The starting design is a 79-residue minibinder set against a largely helical site on the DUF2285 domain-containing protein of Sandaracinobacter neustonicus. All structures here, and all verdicts on whether binding rises, falls or holds, come from computation rather than measurement.

Target sequence: MVESSPVTLDEPPAAEAITAYDHAHLTLYLQLLDFAQCGGDWQQGVREIFEADPTIDPERSRHVYEAHLARARWISEKGYRGLVSGS

Starting design: SNLLYMNFYEIYQALKEVVEERVEEMSEEELMELVKEVLQELLDEMDPEERAFMAAFAPPILKAFKALIKKLKKKLKKQ

From the binder's first helix, Phe8, Tyr9 and Tyr12 cover the target's Leu30, Leu33, Asp34, Ile75 and Ser76, and Lys16 forms a salt bridge with Asp34. Just ahead of that helix, Asn7 hydrogen-bonds to the backbone of target Ser76. From the third helix, Phe53, Met54 and Phe57 meet the target's Ile18, Leu26, Tyr80, Leu83 and Val84. Further along, Pro60, Ile61 and Lys63 lie against target Leu26, Thr27 and Leu30, and Lys71 pairs with target Glu48.

Each step makes substitutions in the reference, the best design so far.

## Step 1: Phe8Met/Tyr12Ile

With Phe8Met/Tyr12Ile installed, the design is predicted to be a far inferior binder. Phe8 rests on the target's Leu30, Ile75 and Ser76, and Tyr12 on Leu30 and Asp34. Without these rings no reliable pose emerges, and this step alone cannot say which loss matters.

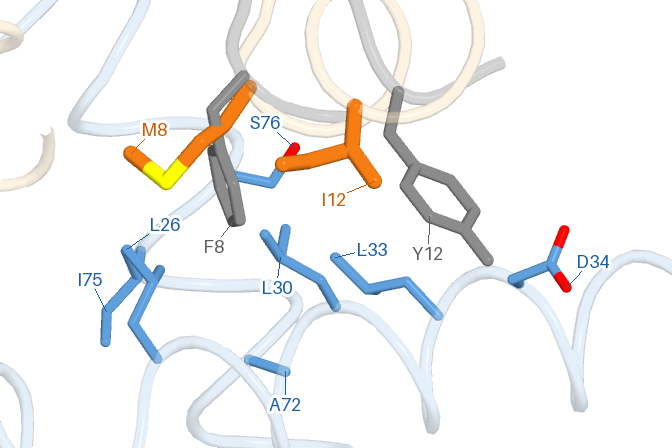
Phe8Met/Tyr12Ile near target Leu30, Asp34, Ile75 and Ser76, with old side chains gray, new ones orange and target residues blue. Here and below, any dashes link polar atoms that lie close in one sampled model; a bond that most other predictions lack is treated as absent in the text.

## Step 2: Phe8Met/Ala67Ile

Introduced into the reference, Phe8Met/Ala67Ile produces a predicted gain in binding, and both are carried forward. Flexible Met8 keeps target Leu30 and trades Ile75 and Ser76 for Leu26. In the third helix, Ala67 only grazes target Gln31, while Ile67 grazes Thr27 as well. Neither can be credited alone, but Met8's presence here suggests that Ile12 caused the previous loss.

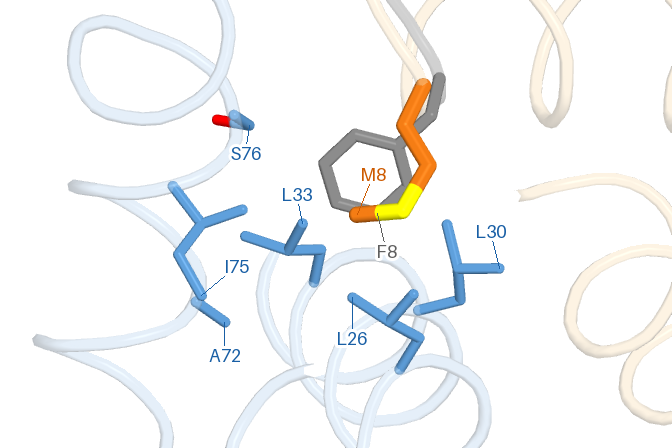
Phe8Met among target Leu26, Leu30, Ile75 and Ser76.

## Step 3: Tyr12Gly

In the model, Tyr12Gly appears to compromise binding severely. In the reference, Tyr12 lies on target Leu30 and Asp34 and hydrogen-bonds to the latter. Glycine offers neither ring nor hydroxyl and tends to loosen helices, which may explain why no dependable pose is found.

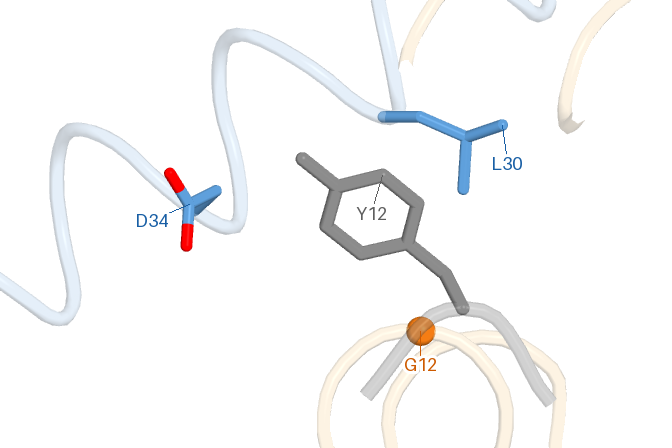
Tyr12Gly beside target Leu30 and Asp34.

## Step 4: Ala64Ile

After Ala64Ile, the binder is expected to hold the target much more loosely than the reference does. Ala64, in the third helix, sits against target Leu30. Isoleucine also reaches Thr27, and binder Phe53 picks up target Ile18, but the backbone of binder Pro60 loses its hydrogen bond to Thr27. The extra bulk probably props the helix away from the target.

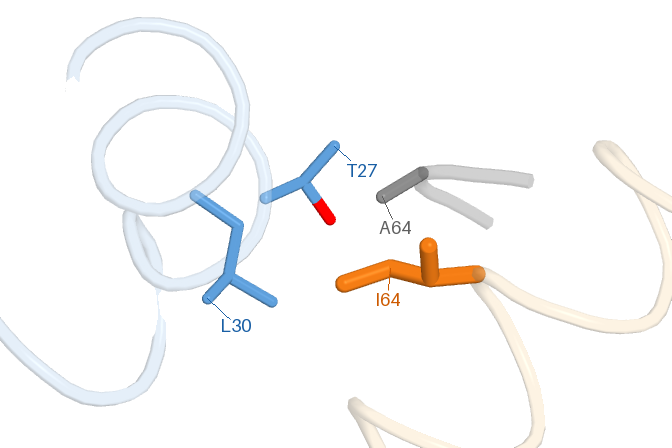
Ala64Ile beside target Thr27 and Leu30.

## Step 5: Phe57Trp/Ala64Val

Phe57Trp/Ala64Val makes an inferior binder, by prediction. The larger ring at 57 keeps target Leu26 and exchanges Ile18 for Ile75, while Val64 stays on Leu30. Binder Tyr9 gains target Gln37, but Met8 leaves Leu26 and the Pro60 hydrogen bond disappears again. Crowding at 64 would fit, though tryptophan may contribute.

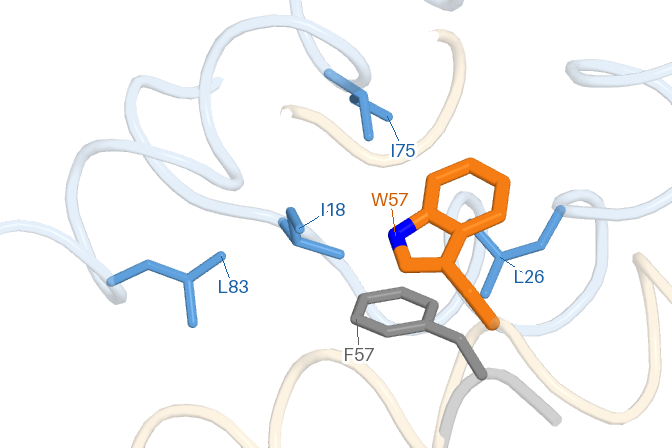
Phe57Trp among target Ile18, Leu26, Ile75 and Leu83.

## Step 6: Ile67Met

Ile67Met produces a computed loss in binding. Isoleucine only brushes target Thr27 and Gln31, whereas the longer methionine settles against Gln31. The contacts do not explain why this closer fit fares worse.

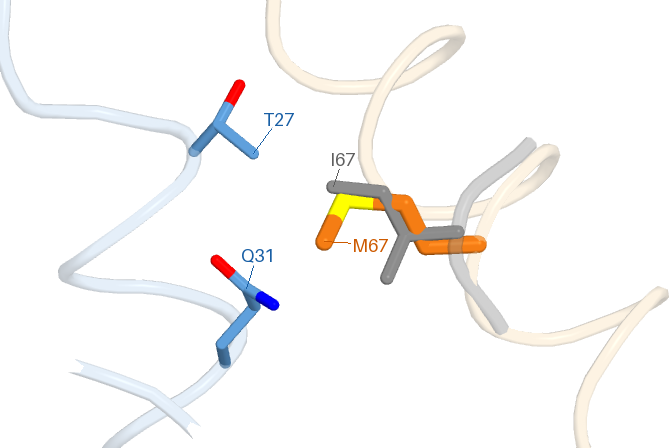
Ile67Met beside target Thr27 and Gln31.

## Step 7: Ser1Leu/Glu50Lys

Ser1Leu/Glu50Lys appears roughly neutral in the prediction, and the reference stands. Position 1, at the binder's tip, has no lasting target contact either way, and Lys50 gives up only Glu50's glancing touch on target Tyr80. Elsewhere, Tyr9 and Ile67 gain packing on target Ser76 and Gln31, while Met8 and Pro60 lose it on Leu30 and Thr27. Both substituted positions seem peripheral.

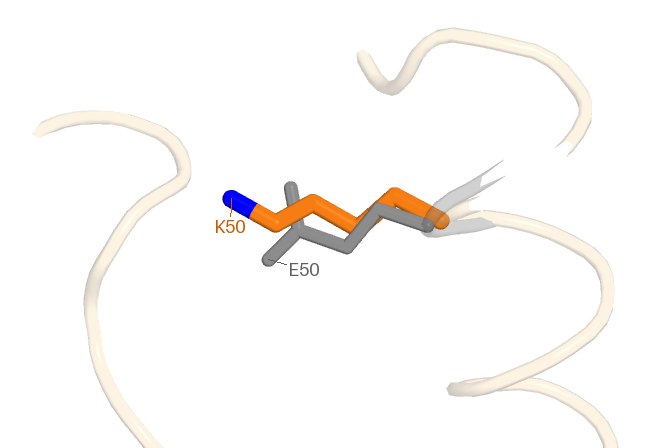
Glu50Lys, with the old binder overlaid on the new pose and no target residue near enough to draw.

## Step 8: Ala64Tyr

After Ala64Tyr, the modelled hold on the target is far looser, with no credible pose. A tyrosine ring probably cannot fit where alanine's methyl group meets target Leu30.

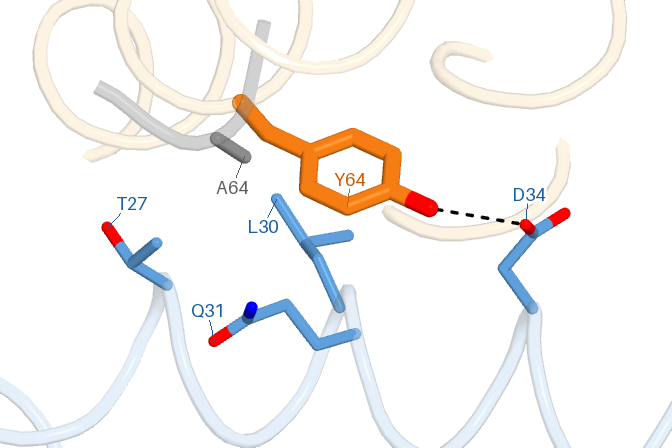
Ala64Tyr near target Thr27, Leu30, Gln31 and Asp34.

## Step 9: Ala56Gln/Ala64Gln

With Ala56Gln/Ala64Gln installed, the design is expected to be a poorer binder. Ala56, in the third helix, has no regular target contact, whereas Gln56 leans on target His23 and hydrogen-bonds to it. Gln64 keeps Leu30 and bonds to Gln31. However, the pose shifts: Glu50 gains target Tyr80, Asn7 loses it, Met8 leaves Leu26, and the Pro60 hydrogen bond breaks. The new bonds seem not to repay the displacement, which bulk at 64 may cause, although the pair is not separated.

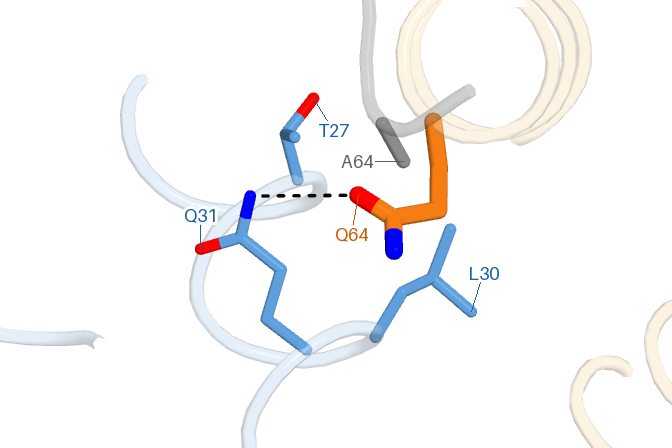
Ala64Gln beside target Thr27, Leu30 and Gln31.

## Step 10: Tyr9Thr/Pro60Phe

Tyr9Thr/Pro60Phe produces a large predicted loss in binding and leaves no trustworthy pose. Tyr9 covers target Leu33 and Asp34, and compact Pro60 nestles against Leu26 and Thr27. Threonine may be too short for the first role, or phenylalanine too large for the second.

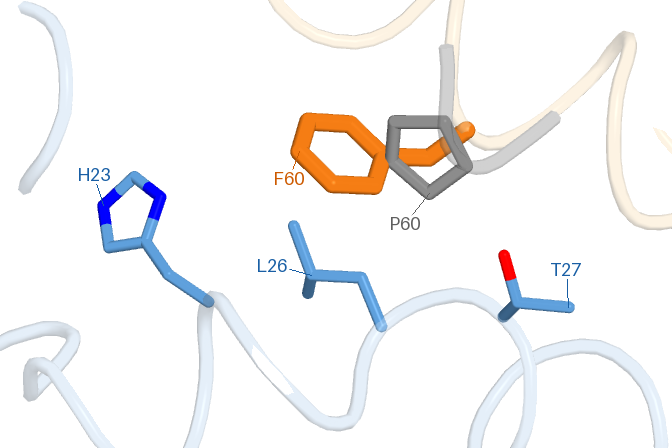
Pro60Phe near target His23, Leu26 and Thr27.

## Step 11: Phe57Ile

By calculation, Phe57Ile appears to boost binding, and it joins the reference. Phenylalanine contacts target Ile18 and Leu26, while isoleucine lies against Tyr80. A smaller, branched hydrocarbon may suit this nonpolar patch better, though the contacts alone do not show why.

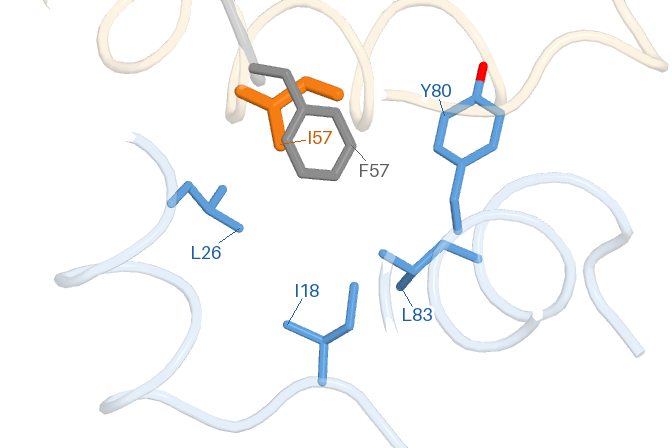
Phe57Ile among target Ile18, Leu26, Tyr80 and Leu83.

## Step 12: Tyr12His

After Tyr12His, the binder is predicted to grip the target much more loosely. Histidine still touches target Leu30 and Asp34, but binder Tyr9 loses its hydrogen bond to the backbone of Leu33. A smaller, more polar ring likely covers the leucine less well and seats the first helix differently.

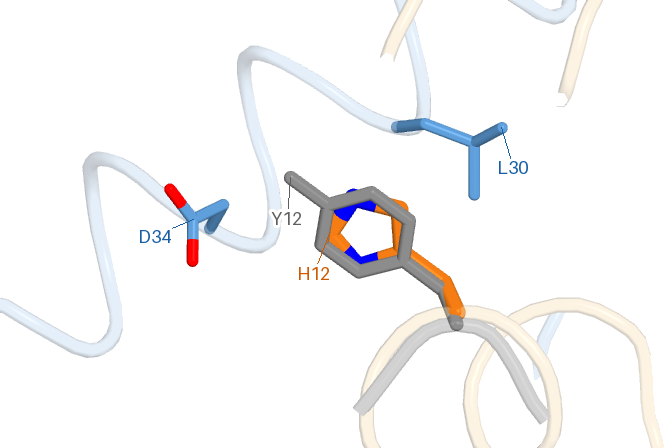
Tyr12His beside target Leu30 and Asp34.

## Step 13: Lys16Glu/Glu49Gln

Lys16Glu/Glu49Gln yields a weaker binder in the model. Glu16 replaces the salt bridge to target Asp34 with a nearby like charge. In the third helix, Glu49 has no stable target contact, while Gln49 reaches Val84. Repulsion is the likelier cause, though neither substitution is tested alone.

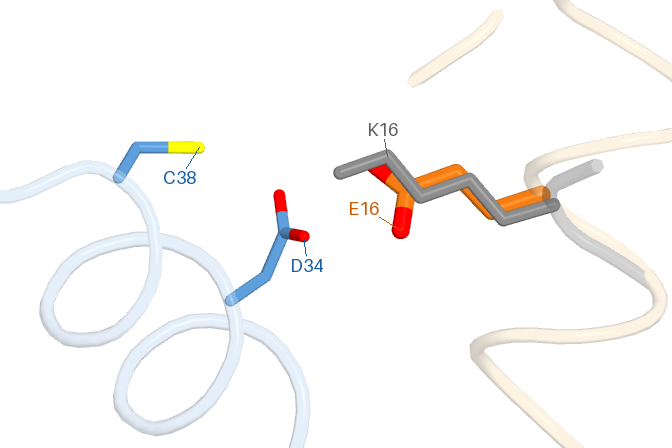
Lys16Glu near target Asp34 and Cys38.

## Step 14: Tyr12Arg/Lys63Arg

Introduced into the reference, Tyr12Arg/Lys63Arg produces a steep computed loss in binding, and no convincing pose remains. Arginine at 12 could in principle pair with target Asp34, but it lacks tyrosine's nonpolar ring for Leu30. Lys63, which rests on target Thr27, undergoes the milder change, so suspicion falls mainly on position 12.

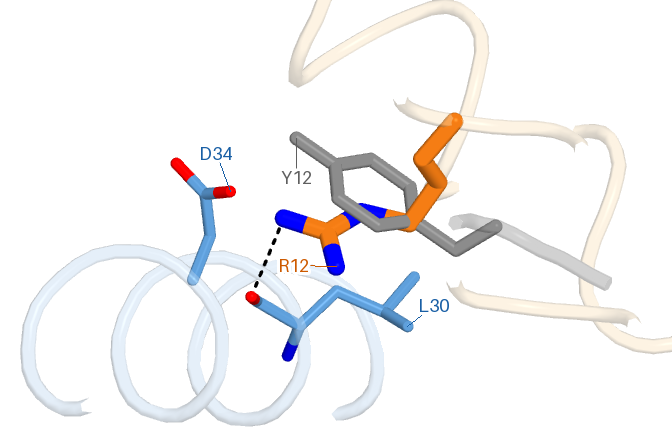
Tyr12Arg beside target Leu30 and Asp34.

## Step 15: Ile57Gly

Ile57Gly appears to weaken predicted binding sharply. The contact with target Tyr80 vanishes, and binder Tyr9 moves from target Asp34 to Leu30. Glycine probably leaves a gap and may also destabilize the third helix.

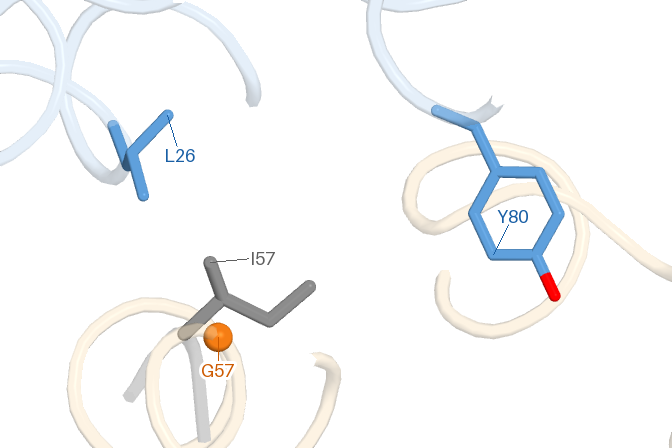
Ile57Gly near target Leu26 and Tyr80.

## Step 16: Ala56Val

After Ala56Val, the binder is expected to hold the target more tightly than the reference does, and the substitution is kept. Where alanine makes no persistent contact, valine lightly touches target His23, Leu26 and Leu83. It may fill a little space at the edge of the interface, though such faint contacts are only a partial explanation.

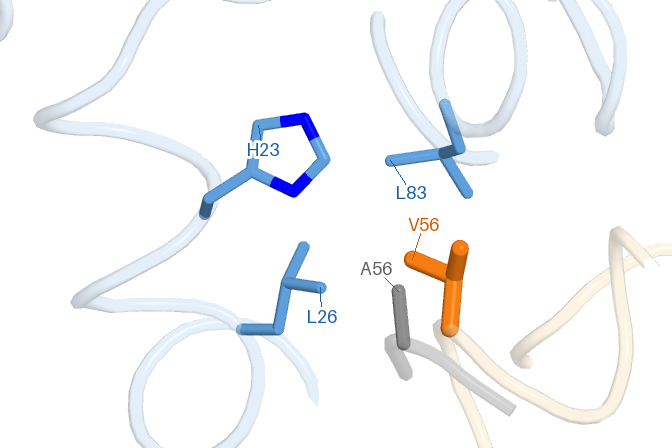
Ala56Val among target His23, Leu26 and Leu83.

## The resulting design

The best design overall carries Phe8Met/Ala56Val/Phe57Ile/Ala67Ile. It is predicted to bind far better than the start, with a confidently modelled interface.

Final design: SNLLYMNMYEIYQALKEVVEERVEEMSEEELMELVKEVLQELLDEMDPEERAFMAVIAPPILKAFKILIKKLKKKLKKQ

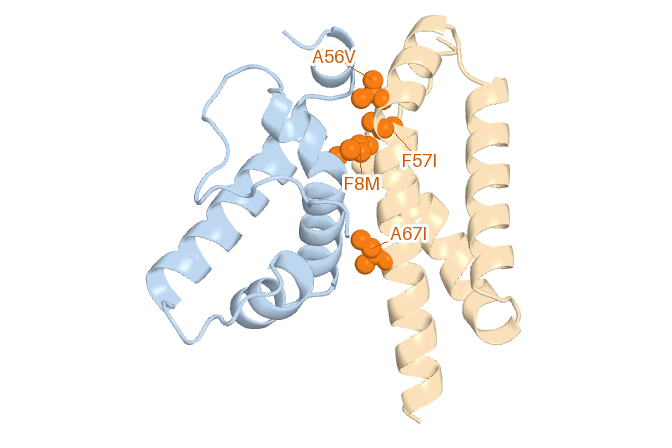
The whole final complex, with the target pale blue, the binder pale orange and side chains that differ from the start as orange spheres.

## What this target wants

The predictions favor nonpolar cover for target Leu26 and Leu30, supplied by the binder's Met8, Tyr12, Pro60, Ile61 and Ala64. Around target Asp34 they favor tyrosine at binder position 12, offering both a ring and a hydrogen bond, and a positive charge at 16. The best design also retains backbone hydrogen bonds from Asn7 to target Ser76 and from Tyr9 to Leu33, the bond between Pro60's backbone and Thr27, Lys63 against Thr27, and Phe53 on Tyr80, Leu83 and Val84.

In the third helix, the predictions favor modest branched side chains: valine at 56, isoleucine at 57, and isoleucine over methionine at 67. They argue against anything larger than alanine at 64, replacing Tyr12, glycine at 57 and, more tentatively, a negative charge facing Asp34. Added contacts do not help in these models when they come with the loss of the Pro60 hydrogen bond.